A phenylalanine on a beta strand, with a helix and a loop nearby, is the lone aromatic hydrocarbon side chain of this binding site. The target is an AsnC/Lrp ligand binding domain-containing transcription regulator from Lentisphaerota, possibly just one domain of it, and the design is an 89-residue helical minibinder. Nothing here is measured in a lab: structures and outcomes alike are computed predictions.

The target sequence is MVTAFVLINLEDKDVRETGERLLELKGVAEVHAVAGEYDLVAVARVSANSELSELITDKIIHCPGVARTKTLFALQTYANLDLAKIFKVK

The starting binder is MEELKEIIRESMENIEELKYYPSEVEEYIVKGVTKFQDVLEKNAEEYSLEDYEEFIEFVKELDREYGDNYLSVFLKNVIEVLKYMEEKQ

The two are predicted to dock like this:
């Protein structure tokens, strides 16, 4: 599992429309409208580094409404165990 | 390590060429970092801790000598990837 956080500034501040368009891309798990320097944060979750590169460079960066991006590459994820998922198979 | 050095060289060249085009520069930062990660991860077991430490210093020197707003972003990401892989050894 390869994870990245793509910080996004929008050209026209059409936050909802652009966020929904980004969420439709395969590999974009979440899109957050955020406060501060950026308008959106997209959470990418894919299976390989090459898939991440393709998603960001061919899709996210060129998505209509996106002006600029900055990518934070996740190296290690620390997460709580979800016991509900573990026992759900029963 | 020579393949990894070539990825760095090629990425730095592309980033420097495109530094006045912020969207295009970001593409080559992403391409460079992901390609570096891919090759490093595929060959990680071939490198000793000394190899990682030597390579980290090499990249730090590149950042000191050539770094700017965009090159330093790329080079610092490469350093953090290397440090993570060293810690996992």
């Amino acid at each position: 599992m390869v994870t990245a956080f793509v910080l996004i500034n929008l050209e026209d501040k059409d936050v909802r429309e652009t966020g929904e368009r980004l969420l439709e891309l395969k590999g974009v798990a979440e899109v957050h409208a955020v406060a501060g320097e950026y308008d959106l944060v997209a959470v990418a979750r894919v299976s390989a580094n090459s898939e991440l590169s393709e998603l960001i460079t061919d899709k996210i960066i060129h998505c209509p409404g996106v002006a600029r991006t900055k990518t934070l590459f996740a190296l290690q994820t620390y997460a709580n165990l979800d016991l509900a998922k573990i026992f759900k198979v029963k | 390590m020579e393949e990894l050095k070539e990825i760095i060289r090629e990425s730095m060249e592309n980033i420097e060429e495109l530094k006045y085009y912020p969207s295009e520069v970001e593409e080559y930062i992403v391409k460079g970092v992901t390609k570096f990660q891919d090759v490093l991860e595929k060959n990680a077991e071939e490198y000793s801790l000394e190899d990682y430490e030597e390579f980290i210093e090499f990249v730090k020197e590149l950042d000191r000598e050539y770094g700017d707003n965009y090159l330093s972003v790329f080079l610092k990401n490469v350093i953090e990837v290397l440090k993570y892989m060293e810690e996992k050894q």

At the start, the binder's second helix makes most of the contacts. Its Glu26 hydrogen-bonds to target Thr71, its Val30 lies against target Ile56, Thr57 and Phe73, and its Thr34 hydrogen-bonds to target Ser53. From the fourth helix, binder Asn77 meets target Phe73, and Tyr84 reaches the target loop at Leu75 and Gln76. Every swap is made in the binder, and each variant is built on and compared with the best design so far.

What happens on changing Asn69 to Glu and Val73 to Glu? The modelled interface improves greatly, and this variant becomes the best design so far. Neither original residue, both in the fourth helix, holds a steady contact. Glu69 also has none, but Glu73 lies against target Lys70, and binder Asp38 now meets target Asn49. A longer, acidic side chain plausibly suits the positive lysine, though the swaps share the credit.

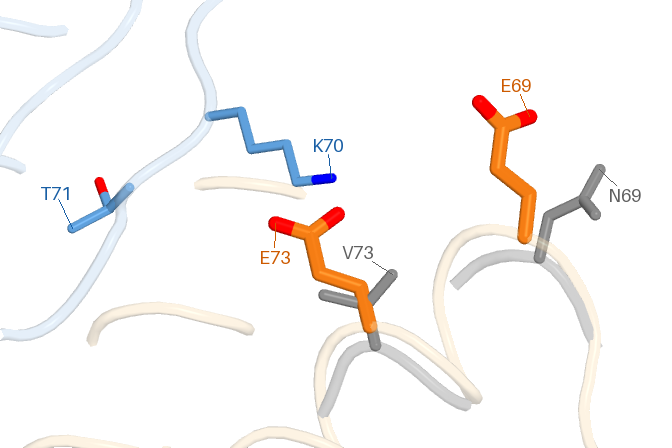
Val73 to Glu and Asn69 to Glu near target Lys70 and Thr71, with old side chains gray, new ones orange and target residues blue. Dashes in these pictures mark polar contacts in a single prediction; the description keeps to bonds found in a majority of the models.

How does the binder fare with Glu27 to Tyr and Val33 to Met? The pair is predicted to be harmless but no better, and is not kept. Tyr27 stays against target Thr57 and removes a negative charge close to target Asp58. Met33 touches target Phe73 as valine does, while binder Asn77 loses that ring. Both second-helix positions seem to have room for larger side chains.

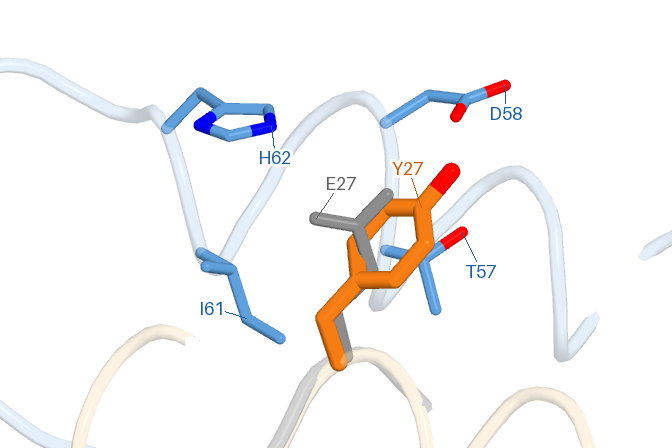
Glu27 to Tyr, with target Thr57, Asp58, Ile61 and His62.

What about Val33 to Pro? The calculation strongly disfavors it, and valine stays. Val33 rests against target Phe73, whereas the proline variant cannot be placed reliably on the target. Proline lacks the backbone NH needed for helical hydrogen bonding, so it probably distorts the main binding helix.

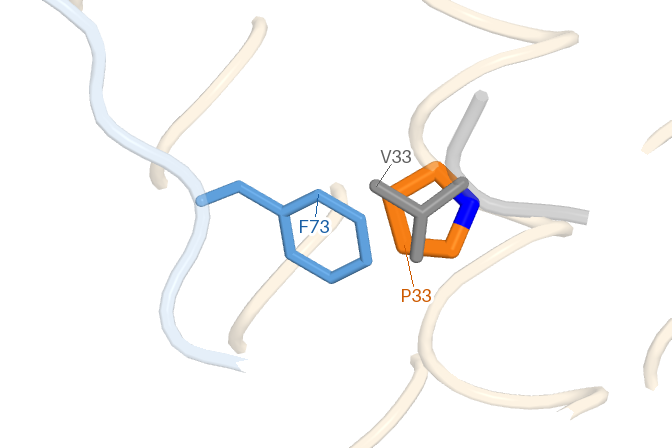
Val33 to Pro beside target Phe73, with the variant laid onto the earlier design's pose.

What follows from Glu27 to Ala with Val81 to Asp? The modelled interface is essentially unchanged, so neither is adopted. Even alanine reaches target Thr57, and Asp81 in the fourth helix only grazes target Leu75, like the valine before it. Binder Glu69 gains a salt bridge to target Arg68, but neither that nor removing the charge near target Asp58 yields a net gain.

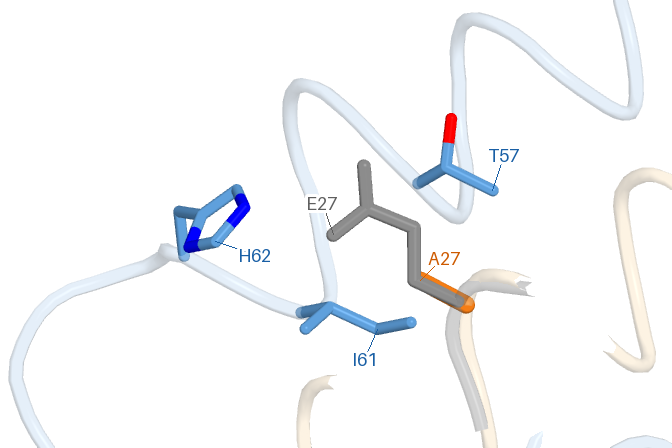
Glu27 to Ala, with target Thr57, Ile61 and His62.

How do Gln37 to Arg and Glu41 to Leu play out? The calculation is indifferent, and the best design so far stands. Further along the second helix, Gln37 only brushes target Asn49 and Leu75, while Arg37 settles against Asn49 and hydrogen-bonds to the backbone of target Ala74. Leu41, however, cannot make the glutamate's hydrogen bond to Asn49. A gain and a loss may cancel, or neither may matter much.

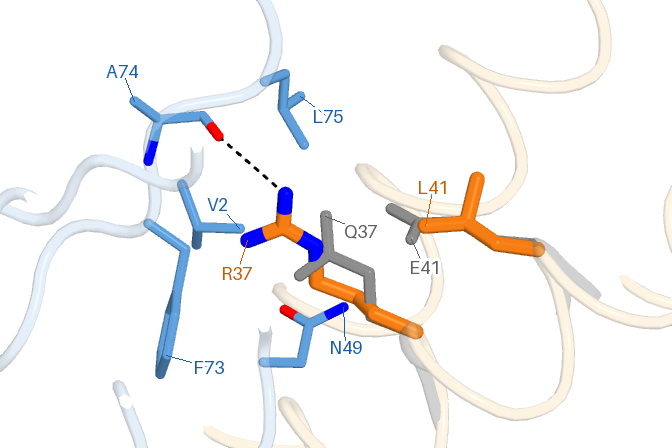
Gln37 to Arg and Glu41 to Leu, with target Val2, Asn49, Phe73, Ala74 and Leu75.

What is the effect of Glu26 to Lys with Glu73 to Leu? They are predicted to impair binding severely and are discarded. Glu26 lies on target Thr69 and hydrogen-bonds to the backbone of Thr71, and Glu73 meets target Lys70. With both replaced, no dependable bound arrangement emerges. Losing two acids and adding a positive charge near target Arg68 and Lys70 could explain this, but the blame cannot be divided.

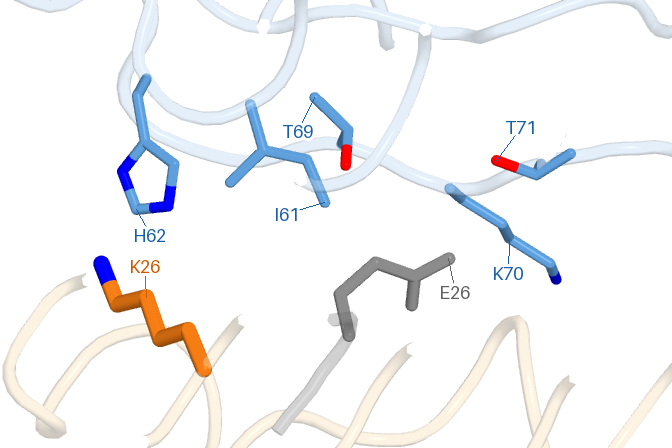
Glu26 to Lys, laid onto the earlier design's pose, with target Ile61, His62, Thr69, Lys70 and Thr71.

And Glu26 to Leu by itself? The modelled interface deteriorates sharply, so glutamate is retained. Leucine cannot hydrogen-bond to the target Thr71 backbone, and it leaves Thr69 for Arg68. Binder Pro22, Thr34 and Glu73 lose their contacts with target Arg68, Leu52 and Lys70, respectively, and a new salt bridge from binder Glu69 to Arg68 does not compensate. The glutamate's bond to the strand appears to help position the whole binder.

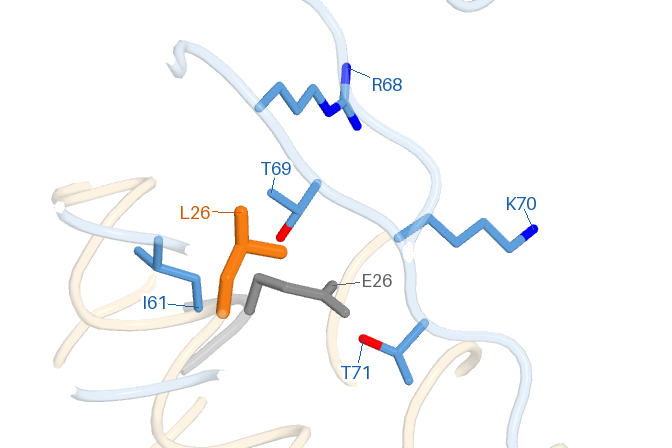
Glu26 to Leu, with target Ile61, Arg68, Thr69, Lys70 and Thr71.

Where do Glu16 to Tyr and Glu73 to Val lead? This variant is predicted to be harmful and is dropped. Position 16, in the first helix, has no lasting target contact with either residue, while restoring Val73 gives up the contact with target Lys70. That is the likelier cause and fits the earlier gain with Glu73, although an indirect effect of Tyr16 remains possible.

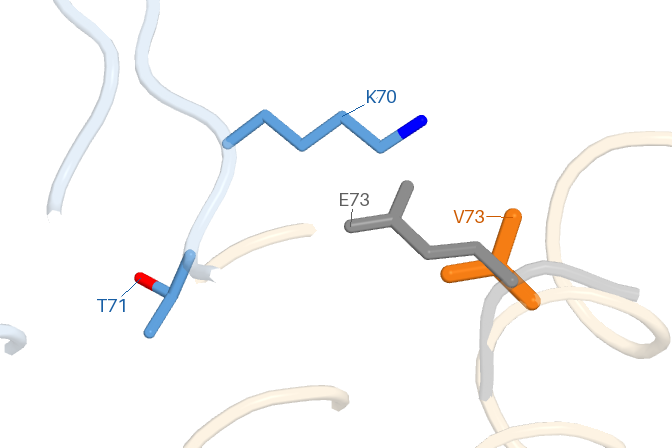
Glu73 to Val, with target Lys70 and Thr71.

What comes of Glu26 to Asp with Glu41 to Arg? The calculation disfavors the pair, and neither is kept. Asp26 hydrogen-bonds to target Thr69 and Thr71 and touches Lys70, but lacks the bond to the Thr71 backbone. Arg41 trades target Asn49 for a hydrogen bond to the Leu75 backbone. Binder Val30 and Val81 gain contacts as Pro22 and Asp38 lose theirs. The shorter acid may draw the helix into a poorer position, though Arg41 could also be responsible.

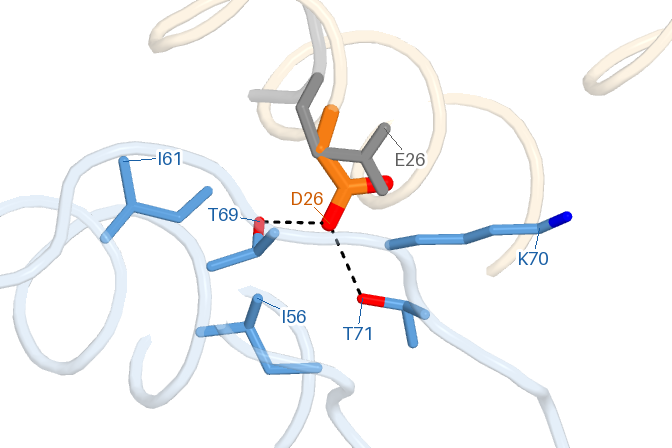
Glu26 to Asp, with target Ile56, Ile61, Thr69, Lys70 and Thr71.

What does Gln37 to Met do? It is predicted to improve binding, and the variant becomes the best design so far. Where glutamine only skims target Asn49 and Leu75, methionine lies against Asn49 and Phe73, though binder Asp38 eases away from Asn49. A flexible, nonpolar side chain suits an aromatic ring, so better coverage of Phe73 is the likely reason.

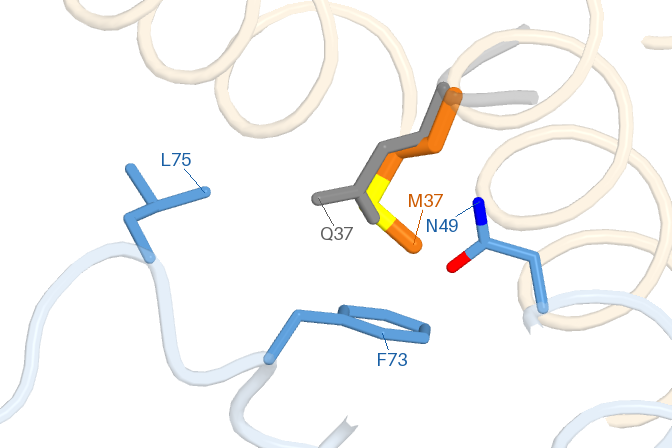
Gln37 to Met, with target Asn49, Phe73 and Leu75.

How does Glu27 to Ser compare? The prediction hardly moves, and Glu27 remains. Serine keeps the contact with target Thr57, as tyrosine and alanine do, suggesting that this contact asks little of the side chain.

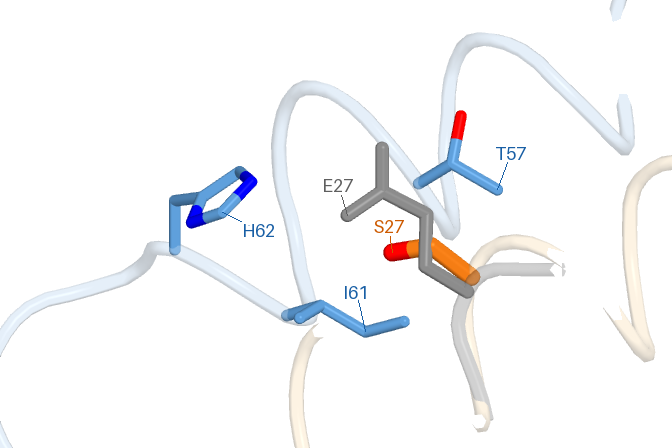
Glu27 to Ser, with target Thr57, Ile61 and His62.

What happens with Asp38 to Ser? The swap is predicted to be harmless, without benefit, and is not carried forward. Aspartate at this second-helix position scarcely reaches target Asn49, while serine hydrogen-bonds to it. A bond at the rim may be worth little because water can serve the same groups.

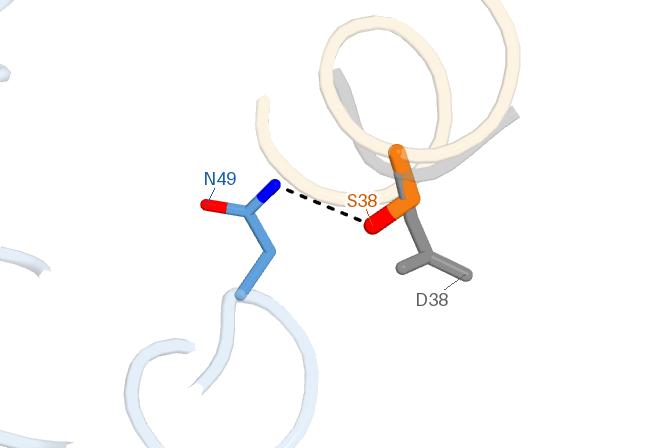
Asp38 to Ser, with target Asn49.

How do Tyr70 to Gly and Tyr84 to Leu fare? The modelled interface deteriorates, and both tyrosines stay. Gly70 loses the tyrosine's faint contact with target Arg68. Leu84 still lies against target Leu75 and Gln76 but cannot hydrogen-bond to Gln76, and binder Val81 closes on Leu75. The missing bond may be the cost, or glycine may loosen the fourth helix.

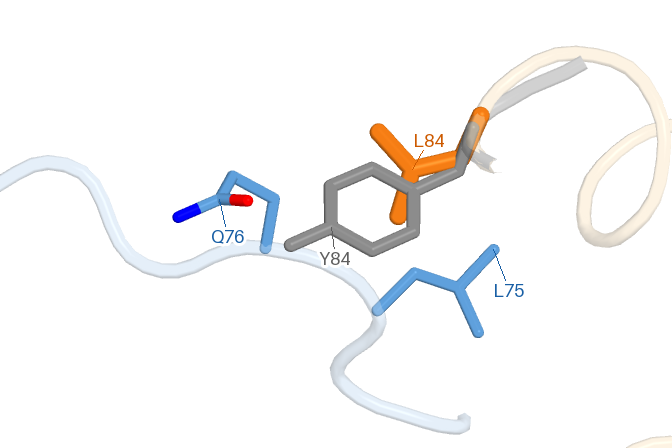
Tyr84 to Leu, with target Leu75 and Gln76.

What about Glu27 to Asp with Val33 to Asn? Together they are predicted to impair binding and are set aside. Asp27 leaves target Thr57 for Ile61 and a hydrogen bond to His62, and binder Glu26 also meets Ile61. Asn33 still touches target Phe73, but binder Asn77 loses the ring and Met37 loses target Asn49. Since position 27 accepts varied residues, a polar amide beside Phe73 is the likelier culprit, though neither swap is tested alone.

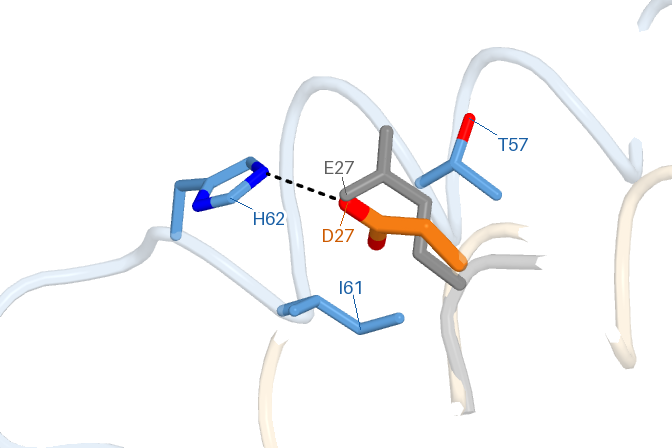
Glu27 to Asp, with target Thr57, Ile61 and His62.

What results from Asn77 to Phe and Tyr84 to Val? The variant is predicted to be very harmful and is not kept. Phe77 contacts target Phe73 as asparagine does, while Val84 keeps target Leu75 but loses Gln76 entirely. Binder Glu73 also parts from target Lys70. New contacts from binder Ser23 to the target Ala67 backbone and from Val81 to Leu75 do not make up for this. A bulkier residue at 77 and a shorter one at 84 may together shift the fourth helix.

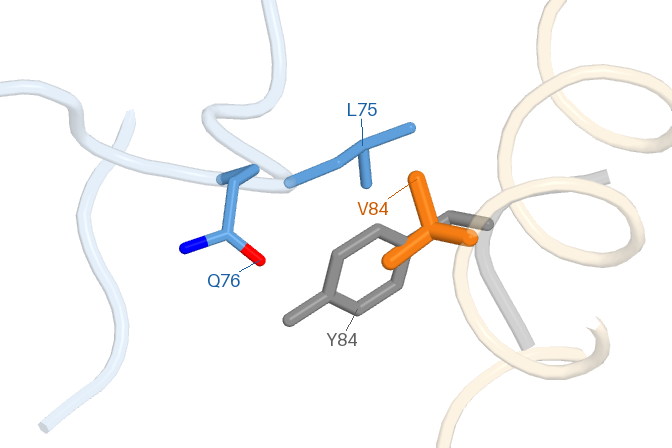
Tyr84 to Val, with target Leu75 and Gln76.

What is the effect of Asp38 to Glu? The calculation finds little difference, so Asp38 stays. The longer acid only brushes target Asn49 and Ser50, consistent with a peripheral position.

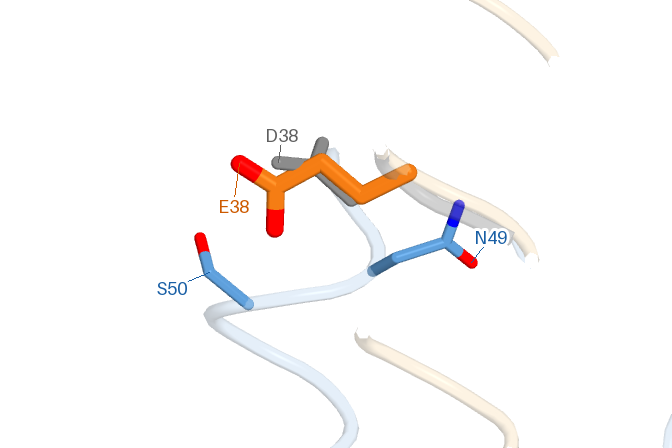
Asp38 to Glu, with target Asn49 and Ser50.

The best design overall carries Gln37 to Met, Asn69 to Glu and Val73 to Glu. Its interface is predicted with confidence and is strongly favored over the start.

Its sequence is MEELKEIIRESMENIEELKYYPSEVEEYIVKGVTKFMDVLEKNAEEYSLEDYEEFIEFVKELDREYGDEYLSEFLKNVIEVLKYMEEKQ

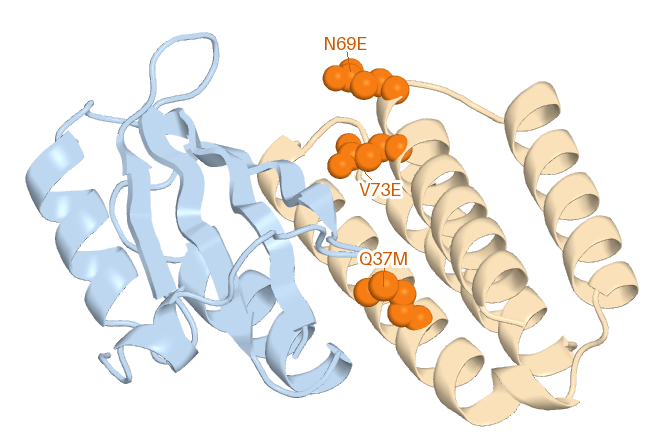
The final complex, with the target pale blue, the binder pale orange and the side chains that differ from the start as orange spheres.

For this target, the predictions favor an unbroken helix with nonpolar side chains around target Phe73: binder Val30, valine or methionine at 33, and Met37. Binder Thr34 joins this group and hydrogen-bonds to target Ser53, though neither it nor Val30 is varied. The target strand is best served by acids, with binder Glu26 bonding to the Thr71 backbone and, less certainly, Glu73 beside Lys70. At the target loop, binder Tyr84 offers both bulk and a hydrogen bond to Gln76, although it is only ever changed in pairs. Binder positions 27 and 38 are comparatively forgiving.

The clearest things to avoid are proline at binder position 33 and leucine at 26. Paired swaps also caution against lysine or aspartate at 26, asparagine at 33, nonpolar residues at 73 and smaller side chains at 84. An extra hydrogen bond or salt bridge at the rim does not by itself promise better predicted binding.